# Covering the Met49 Face of an XRE Family Regulator

The surface we want to cover is mostly greasy: a patch of phenylalanines and a methionine on the target's helices, with a few polar or charged groups around its edge. It belongs to an XRE family transcriptional regulator from *Blautia obeum*, and the sequence shown may be only one domain of it. Proteins of this family typically bind DNA through a helix-turn-helix fold.

Target sequence: MITKENFGARLSELRVGGGQNSAGEMSLALGQNPSYINRIENGKALPSMQGFFSICEYLKITPAEFFNDEVEQPGEIRALVEKLQKLPQEQLRLVEQITEQFLNK

The binder is a minibinder of 74 residues, and we begin from this one.

Starting design: MSEEEERLEELADEAFDIMVRFINAYLRQGDAEQADEFAEGVFQAKENKELSPDEKEEALERYREKAEELEEEQ

Predicted starting complex, target first:
């Protein structure tokens, strides 16, 4: 579970995996000083509640998704599901078979 | 710093802590929708311009009590 102690590590995981390579750029996009995200990621600070909701909006996830450490990249999973919903059934079966082989080492 | 500024900072820390507790409690039950709904509820209580600092603290205490109840039920 994500706690106040590992909050920064989760933020870093979501930012880097979501394709945002710059903590400084994210900080400025949120209207904050350039060190804002880096300080949170390094455990030097926690955001305010408003800041947390703004972070979630920037990452395009919900608060529950932020805290659900069973899913490393919830935005990528959601995008994949949207693509899968457009596939014909035969192609979807192939994706499922490939996925099962990855899960069966 | 003024007494009001210090009290507002304490309320902000309390609200964040309560939100974290609610989210984790509901996630353990597999209820992400309730986690998001209650997180929004805590945020709205903290930001309600019609509430005094005393009224905000009282509202947050009720949320804290509910979070503790959820944690004990697990």
């Amino acid at each position: 579970m994500i706690t106040k102690e590992n909050f920064g590590a989760r933020l870093s995981e979501l930012r880097v995996g979501g394709g945002q390579n710059s903590a400084g750029e994210m900080s400025l996009a949120l209207g904050q000083n350039p060190s804002y995200i880096n300080r949170i990621e390094n455990g030097k600070a926690l955001p305010s509640m408003q800041g947390f909701f703004s972070i979630c909006e920037y990452l395009k996830i919900t608060p529950a998704e932020f805290f659900n450490d069973e899913v490393e990249q919830p935005g990528e999973i959601r995008a994949l599901v949207e693509k899968l919903q457009k596939l014909p059934q035969e192609q979807l079966r192939l994706v499922e078979q490939i996925t099962e082989q990855f899960l069966n080492k | 710093m003024s007494e009001e500024e210090e009290r507002l900072e304490e309320l902000a820390d309390e609200a964040f802590d309560i939100m974290v507790r609610f989210i984790n409690a509901y996630l353990r039950q597999g209820d992400a929708e309730q986690a998001d709904e209650f997180a929004e509820g805590v945020f709205q209580a903290k930001e309600n311009k019609e509430l005094s600092p005393d009224e905000k603290e009282e509202a947050l205490e009720r949320y804290r009590e509910k979070a503790e109840e959820l944690e004990e039920e697990q």

On the target, the center of the patch is Phe7, Met49, Phe52 and Phe53, with Phe67 further along. Lys4, Thr62 and the backbones of Ile2 and Ala64 supply the polar edge.

Two binder helices do the covering. From helix 1, Phe16 and Met19 lie over the center, Val20, Ile23 and Leu27 meet target Phe67, Asp17 forms a salt bridge with target Lys4, and Asn24 and Arg28 reach target Met1. From helix 2, Val42 and Phe43 approach target Met49, while Asp36 holds the edge at target Thr62 and Ala64.

Every structure and every verdict in this talk is computed; nothing here has been measured at the bench. Each candidate changes the working design, meaning the best one so far, and is judged against it.

## Helix 1, from Ala15 to Arg28

The first candidate is p.Asn24Tyr + p.Ala39Met. Following these mutations, predicted binding to the target is greatly reduced, and the working design stays as it is. Asn24, on helix 1, packs against target Met1, and its side chain hydrogen-bonds to the backbone of target Ile2. Ala39, on helix 2, only grazes target Met49, Phe53 and Pro63. The model cannot place either new side chain with confidence, so we have no new contacts to read. Both replacements are much bulkier, and crowding is a plausible reason, though the pair doesn't tell us which one matters more.

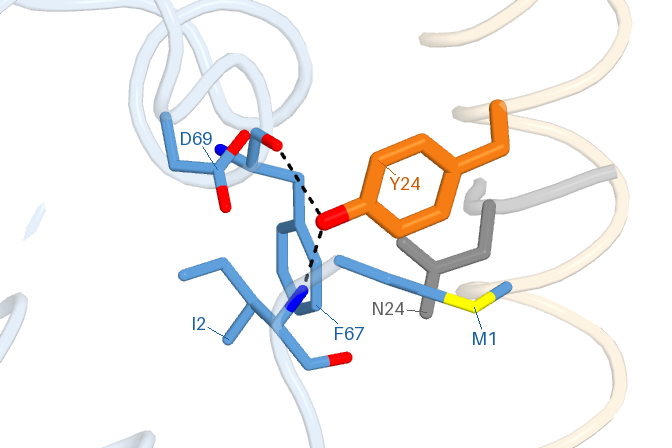
Close-up of p.Asn24Tyr, with the old side chain in gray, the new one in orange and target residues Met1, Ile2, Phe67 and Asp69 in blue. Throughout, dashed lines are the polar contacts of just the one model drawn; the text goes by what most predictions agree on, which may be fewer bonds.

Next comes p.Phe16Val + p.Met19Val. We can flag this one as probably much looser than the running best, so it is set aside. Both residues sit on helix 1, over the center of the patch. Phe16 packs on target Phe7, Pro47, Met49 and Phe52, and Met19 on target Met49, Phe52 and Phe53. The valines have no reliable modelled position. Valine is smaller than either original, so the likely trouble is lost greasy coverage, but the two losses can't be separated.

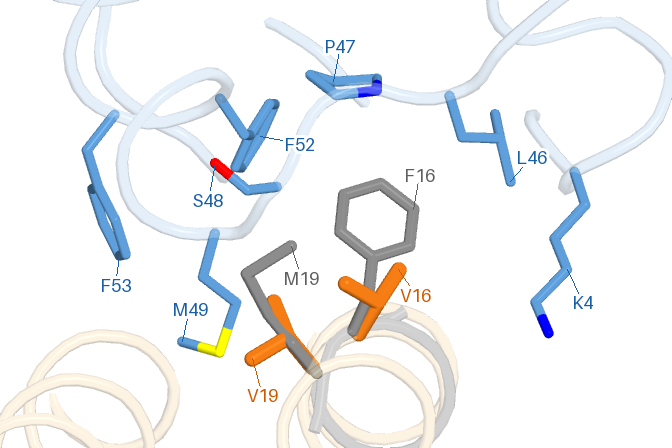
Close-up of p.Phe16Val + p.Met19Val, with target residues including Pro47, Met49, Phe52 and Phe53.

Now a single mutation, p.Ala15Arg. For this candidate, the model expects binding to fall, and we keep what we had. Ala15 is on helix 1, where its small side chain just reaches target Met49. The arginine can't be placed with any certainty. Because nothing else changes, the predicted loss belongs to this mutation. My inference is that a long, charged side chain suits neither the space nor the greasy character beside Met49.

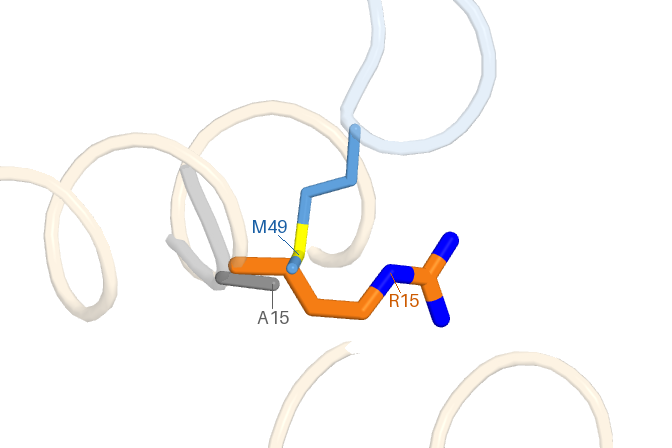
Close-up of p.Ala15Arg beside target Met49.

Then p.Phe16Val + p.Arg28Lys. According to the prediction, this pair makes the binder much worse at holding the target, so it isn't carried forward. Phe16 loses its aromatic ring again, this time alongside a change at Arg28, the helix 1 residue that packs on target Met1. Neither new side chain gets a dependable pose. Lysine keeps the positive charge, so the smaller, non-aromatic valine is the easier suspect. Still, the mutations came together, and that remains a suspicion.

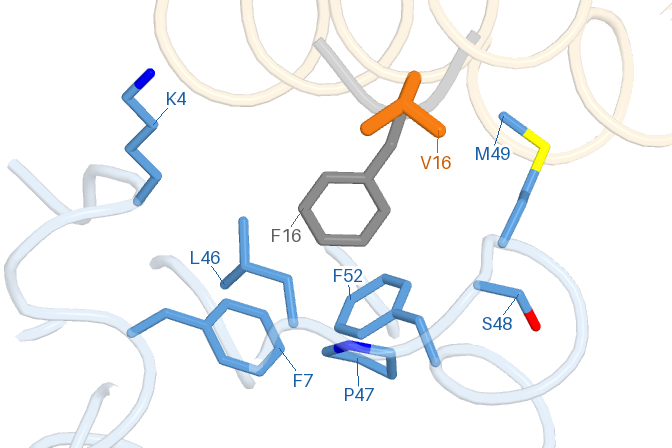
Close-up of p.Phe16Val, with target residues including Phe7, Pro47, Met49 and Phe52.

## The start of helix 1, and Phe16

The next candidate is p.Glu4Asp + p.Ala12Gly. Introduced into the binder, the pair gives a predicted affinity that is improved, and this becomes the working design. Both positions are on helix 1, and neither has a steady contact with the target beforehand. Afterwards Asp4 still has none, while Gly12 comes just within reach of target Met49. That is too little to explain the gain, and we can't say which mutation earns it.

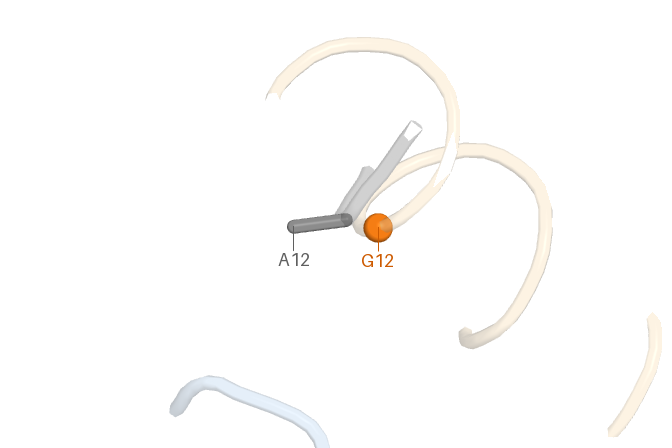
Close-up of p.Ala12Gly, with no target residue close enough to be drawn.

We return to Phe16 with p.Phe16Trp, on its own. Following this mutation, predicted binding is essentially unaltered, and the working design keeps its phenylalanine. In that design, Phe16 packs on target Lys4, Phe7, Met49 and Phe52. The tryptophan leaves Lys4, takes up Pro47 and keeps the other three, and its side chain adds a hydrogen bond to the backbone of Pro47. A second large aromatic plausibly covers the same greasy surface, which would explain why so little changes.

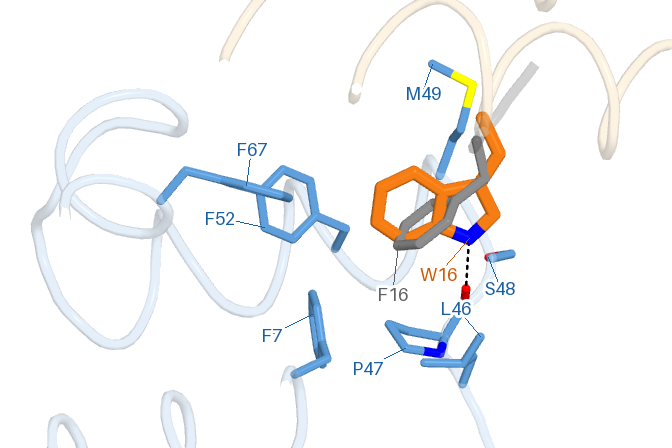
Close-up of p.Phe16Trp, with target residues including Phe7, Pro47, Met49 and Phe52.

## Two helices over Met49 and Phe53

Four mutations arrive together here: p.Ala15Lys + p.Leu27Ala + p.Glu40Asp + p.Phe43Tyr. Flag this combination as probably far looser than the running best; it goes no further. On helix 1, Ala15 brushes target Met49, and Leu27 packs on target Phe67 and Asn68. On helix 2, Glu40 lightly touches target Phe53, and Phe43 packs on target Met49, Gln50 and Phe53. None of the four replacements is placed confidently. Trimming Leu27 to alanine removes greasy bulk, and Lys15 brings a charge to Met49. Either could hurt, and nothing here singles out Tyr43.

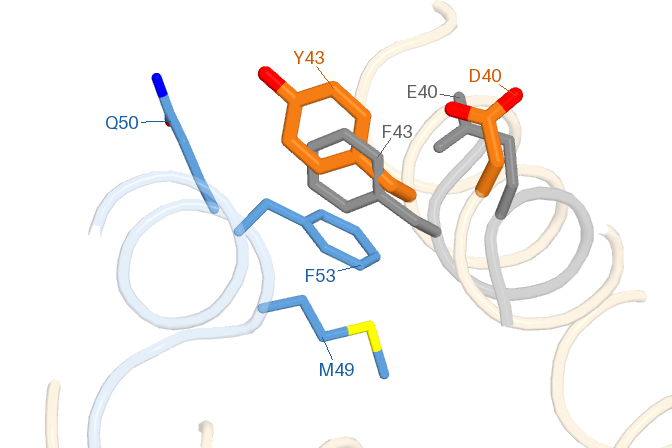
Close-up of p.Phe43Tyr + p.Glu40Asp, with target residues Met49, Gln50 and Phe53.

The following candidate is p.Asn24Gly + p.Val42Ile. For this pair, the model expects binding to fall a long way, and the working design is unchanged. Asn24 still packs on target Met1 and bonds to the backbone of Ile2 before the change. Val42, on helix 2, makes only slight contact with target Met49. Both new residues lack a trustworthy pose. Glycine has no side chain with which to make that hydrogen bond, and this is the plainest candidate for a cause, although Ile42 can't be cleared.

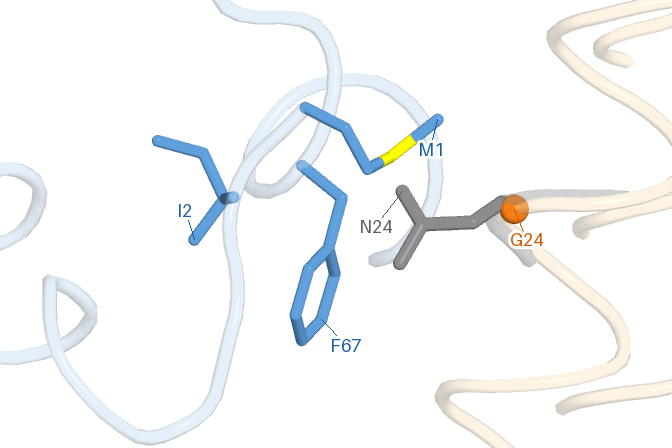
Close-up of p.Asn24Gly, with target residues Met1, Ile2 and Phe67.

Staying on helix 2, we try p.Ala39Gly + p.Phe43Met. According to the prediction, the two together make the binder much worse at holding the target, and they are dropped. Ala39 now packs on target Pro63, while Phe43 covers target Met49, Gln50 and Phe53. The model gives no firm position for either replacement. Methionine is greasy but not aromatic, and glycine offers less surface than alanine, so lost packing is a fair guess, with the blame undivided.

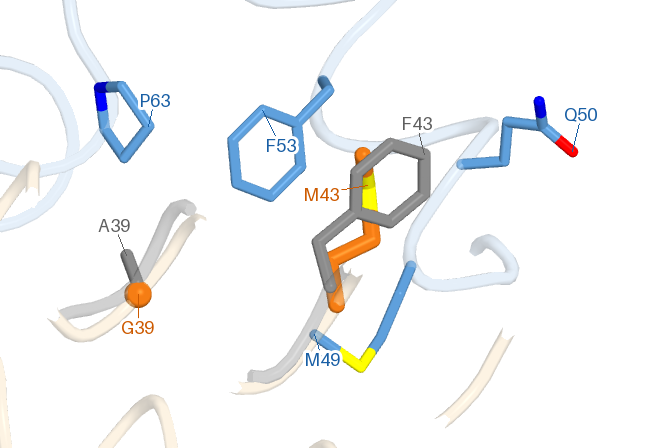
Close-up of p.Phe43Met + p.Ala39Gly, with target residues Met49, Gln50, Phe53 and Pro63.

## The polar edge at Lys4, Ile2 and Thr62

Here is a broader set: p.Phe16Trp + p.Leu27Ile + p.Arg28Lys + p.Asp36Asn. Introduced into the binder, it gives a predicted affinity that is compromised, and the working design stands. This time the new contacts can be read. Trp16 packs on target Phe7, Pro47, Met49 and Phe52, and Ile27 stays on target Phe67 and Asn68. Lys28, however, has no steady contact where Arg28 packed on target Met1.

Asp36, on helix 2, hydrogen-bonds to target Thr62 and to the backbone of Ala64, and packs on both residues. Asn36 keeps both hydrogen bonds and the Thr62 packing but no longer packs on Ala64. Elsewhere, binder Ile23 comes away from target Pro63. The predicted drop is consistent with these small losses, and Trp16 alone made little difference earlier, but no single culprit emerges.

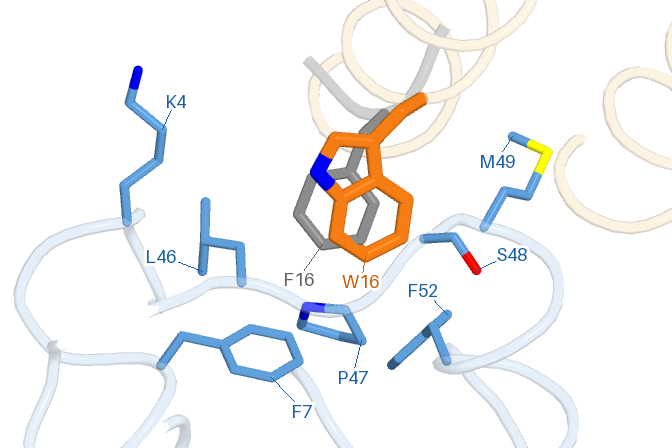
Close-up of p.Phe16Trp, with target residues including Lys4, Phe7, Pro47, Met49 and Phe52.

Now p.Phe16Leu + p.Arg28Trp + p.Asp36Leu + p.Val42Trp. Following these mutations, predicted binding is severely reduced, and we retain the working design. Phe16 gives up its ring, Arg28 its charge, and Asp36 the acid that bonds at Thr62 and Ala64, while the light neighbor Val42 becomes very large. No replacement has a believable placement. Leucine at 36 cannot make Asp36's side-chain hydrogen bonds, which is one likely cost among several that can't be told apart.

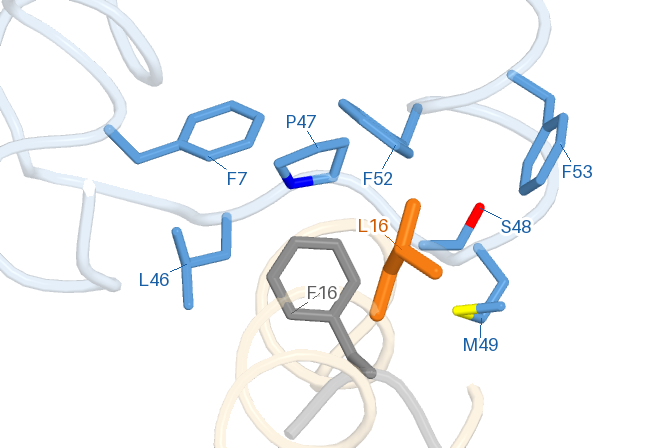
Close-up of p.Phe16Leu, with the variant laid onto the earlier design's pose and target residues including Phe7, Pro47, Met49 and Phe52.

Back on helix 1, the candidate is p.Ala15Asp + p.Asp17Ala. It is flagged as probably much looser than the running best, and is not adopted. Asp17 forms the salt bridge to target Lys4, and Ala15 lies lightly against target Met49. Neither mutated side chain can be located reliably. Alanine has no charge to offer Lys4, so the salt bridge cannot survive at position 17. Asp15, placing a charge near Met49, may add to the harm.

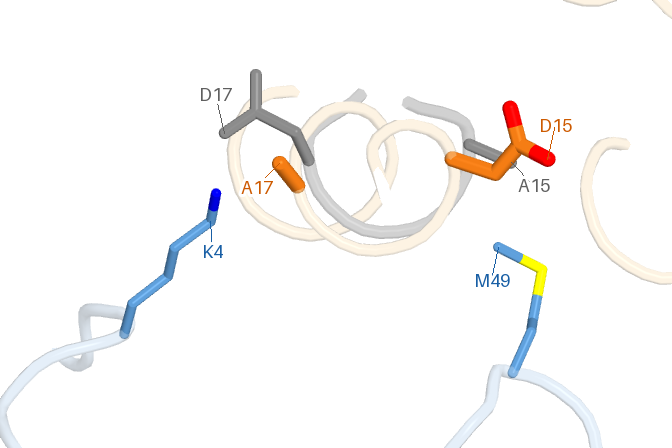
Close-up of p.Asp17Ala + p.Ala15Asp, with target residues Lys4 and Met49.

Another group of four follows: p.Met19Trp + p.Asn24Leu + p.Arg28Trp + p.Ala39Val. For this candidate, the model expects binding to fall heavily, so nothing is carried over. Met19 packs on target Met49, Phe52 and Phe53; Asn24 holds the Ile2 backbone and packs on Met1; Arg28 also packs on Met1; Ala39 packs on Pro63. After the change, all four positions are unresolved. Leu24 cannot form Asn24's hydrogen bond, and three of the side chains grow. Those are reasonable grounds for a loss, but they stay entangled.

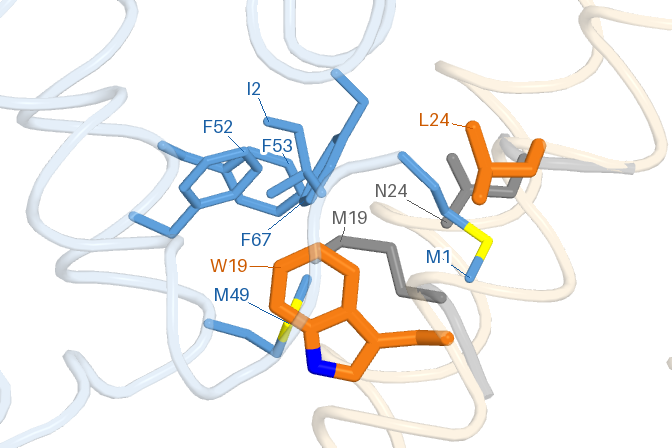
Close-up of p.Met19Trp + p.Asn24Leu, with target residues including Met1, Ile2, Met49, Phe52 and Phe53.

Next, p.Val20Trp + p.Asp36His. According to the prediction, this makes the binder far worse at holding the target, and the working design remains. Val20, on helix 1, packs on target Phe67, and Asp36 has its bonds at target Thr62 and Ala64. The model commits to no pose for Trp20 or His36. Tryptophan is far larger than valine, and histidine is bulkier than aspartate and lacks its acid group. Poor fit is therefore likely, at one position or both.

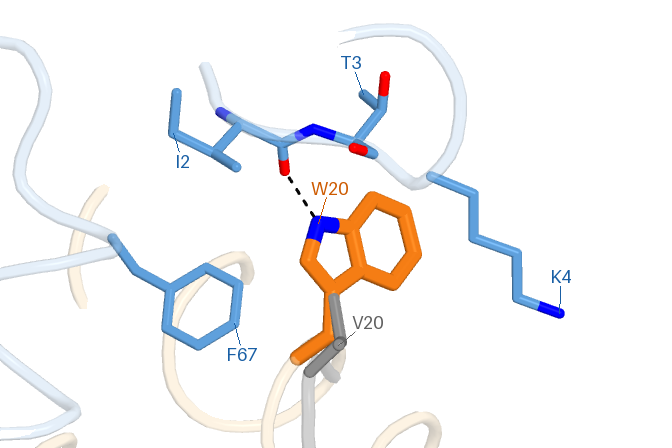
Close-up of p.Val20Trp, with target residues Ile2, Thr3, Lys4 and Phe67.

## Helix 3, and back to the Met49 face

We move away from the contact surface with p.Pro53Ile, a single mutation. Introduced into the binder, it gives a predicted affinity that is improved, and it joins the working design. Position 53 is on helix 3 and has no steady contact with the target before or after. The one recorded gain is elsewhere: binder Phe16 now also packs on target Ser48. The mutation earns the predicted credit, but the contacts don't show how, and an indirect effect is the most we can infer.

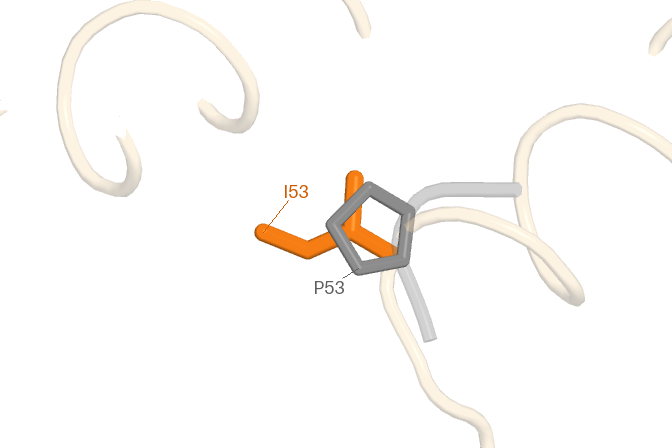
Close-up of p.Pro53Ile, with no target residue close enough to be drawn.

Then comes p.Phe16Pro + p.Asp17Arg. Following this pair, predicted binding is strongly reduced, and the working design is kept. Phe16 had been packing on target Phe7, Pro47, Ser48, Met49 and Phe52; Pro16 retains only Met49. Arg17 makes no steady contact, so the salt bridge to target Lys4 is gone, and Asn24 also loses its hydrogen bond to the Ile2 backbone. Arginine carries the same charge as Lys4, so repulsion probably joins the loss of aromatic coverage, in shares we can't assign.

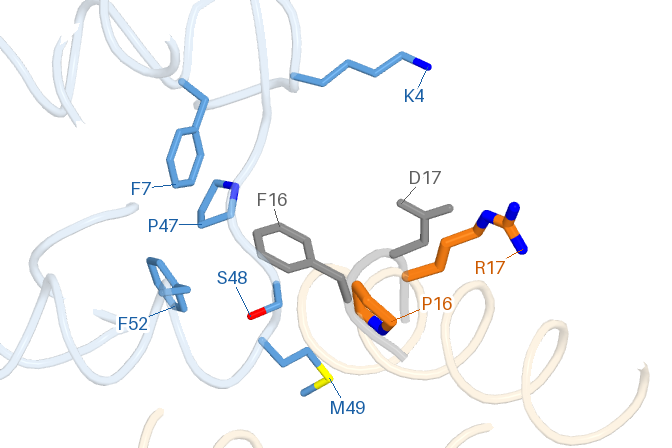
Close-up of p.Phe16Pro + p.Asp17Arg, with target residues including Lys4, Phe7, Pro47, Met49 and Phe52.

The next pair is p.Tyr26Phe + p.Phe43Tyr. It is flagged as probably tighter than the running best, and both mutations are carried forward. Position 26, on helix 1, has no steady target contact with either side chain. Tyr43 packs on target Met49, Gln50 and Phe53, just as Phe43 did. Keeping an aromatic ring likely explains why that contact survives. It doesn't explain the predicted gain, which we can't assign to either mutation.

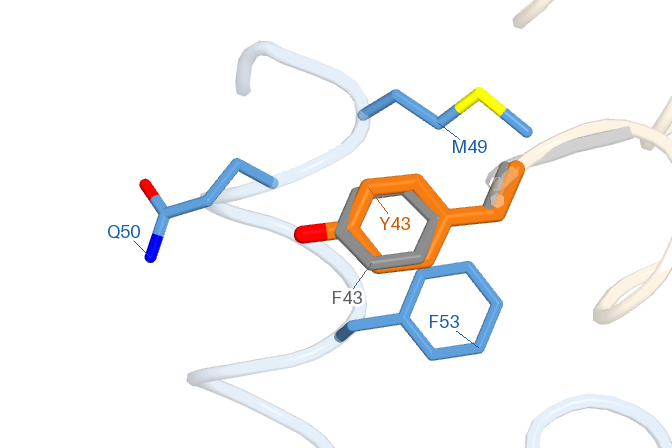
Close-up of p.Phe43Tyr, with target residues Met49, Gln50 and Phe53.

Four changes come next: p.Phe22Leu + p.Glu40Leu + p.Lys46Tyr + p.Asn48Ser. For this set, the model expects binding to rise, and all four enter the working design. Lys46, on helix 2, had only grazed target Met49; Tyr46 packs on it. Leu40 touches target Phe53 as lightly as Glu40 did, while positions 22, on helix 1, and 48, in a loop, stay clear of the target.

Around them, Ala15 settles against Met49, Ala39 packs on Pro63, and Phe16 gains Phe7 while losing Ser48. An aromatic suits greasy Met49 better than a charged lysine, so Tyr46 may well contribute, but the set doesn't isolate it.

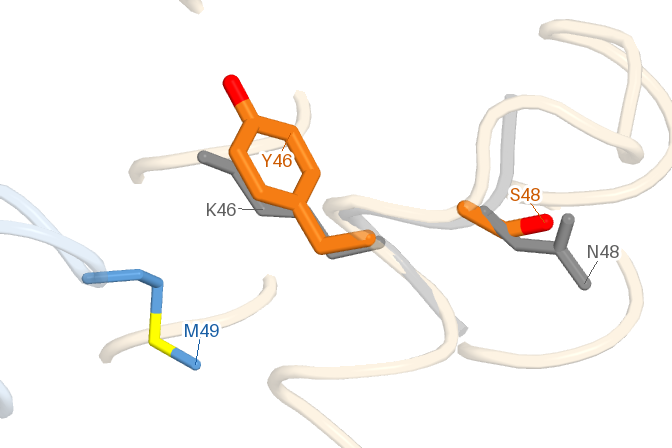
Close-up of p.Lys46Tyr + p.Asn48Ser beside target Met49.

One more candidate is p.Phe38Tyr + p.Tyr63Phe. According to the prediction, it makes the binder no better or worse at holding the target, so the working design is left alone. Position 38 is on helix 2 and position 63 on helix 3, and neither touches the target steadily before or after. Each swap keeps an aromatic ring, and with no contact altered, a flat result is unsurprising.

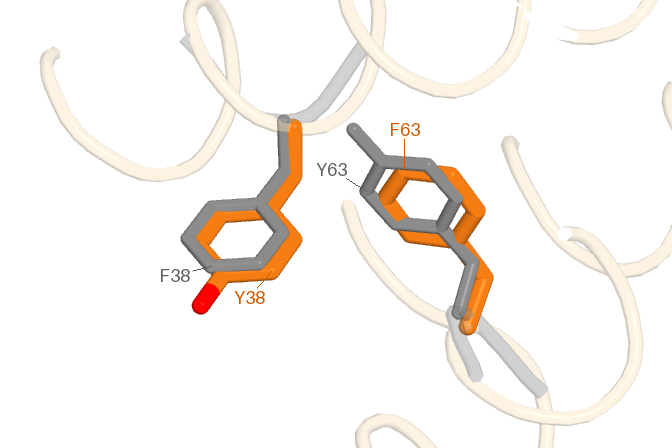
Close-up of p.Phe38Tyr + p.Tyr63Phe, with no target residue close enough to be drawn.

## The whole interface

That was the last candidate, so the working design is now the overall best. It differs from the start by p.Glu4Asp, p.Ala12Gly, p.Phe22Leu, p.Tyr26Phe, p.Glu40Leu, p.Phe43Tyr, p.Lys46Tyr, p.Asn48Ser and p.Pro53Ile. It is predicted to bind far better than the starting design, with a confidently modelled interface.

Final design: MSEDEERLEELGDEAFDIMVRLINAFLRQGDAEQADEFALGVYQAYESKELSIDEKEEALERYREKAEELEEEQ

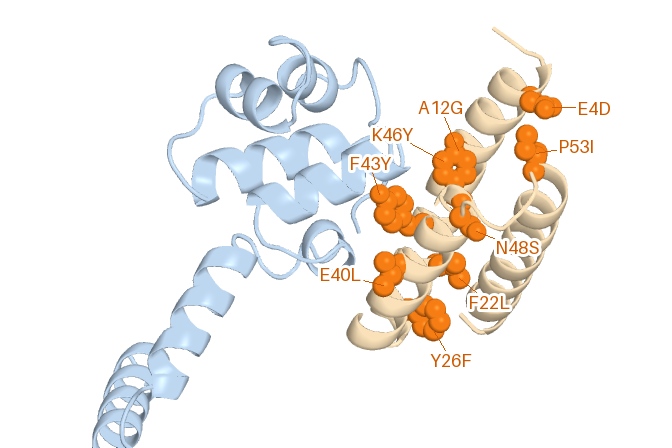
The whole final complex, with the target in pale blue, the binder in pale orange and the side chains that differ from the start as orange spheres.

## What this target wants from a binder

The predictions favor broad greasy cover over target Phe7, Met49, Phe52 and Phe53. At position 16 that means a large aromatic: phenylalanine and tryptophan come out level, while every candidate with valine, leucine or proline there falls far behind, always with other mutations present. Position 43 also favors an aromatic. Tyrosine appears in both a losing and a winning combination, so its company matters. Tyr46 adds contact with Met49 in the final model. Met19 is best left in place, since valine and tryptophan appear only in losing combinations.

Small side chains are favored where the helices come close. Ala15 is the clearest case: arginine alone lowers predicted binding, and lysine and aspartate appear only in losing sets. Ala39 should probably stay too, since glycine, valine and methionine all sit in combinations that fare far worse.

At the edge, the predictions favor matching each polar partner. Asp17 offers target Lys4 a negative charge, Asn24 bonds to the backbone of Ile2, and Asp36 serves Thr62 and the backbone of Ala64. Avoid removing or reversing these groups, though no candidate tests any of them alone. Toward target Phe67, keep Val20, Ile23 and Leu27 greasy and moderate in size; isoleucine at 27 preserves the contacts, but within a weaker set. Arg28 and Val42 remain unsettled: their replacements appear only in losing company, and neither has a steady contact in the final model.

Finally, look beyond the contact surface. Isoleucine at position 53 improves the prediction without touching the target, so distant positions deserve testing, preferably one at a time.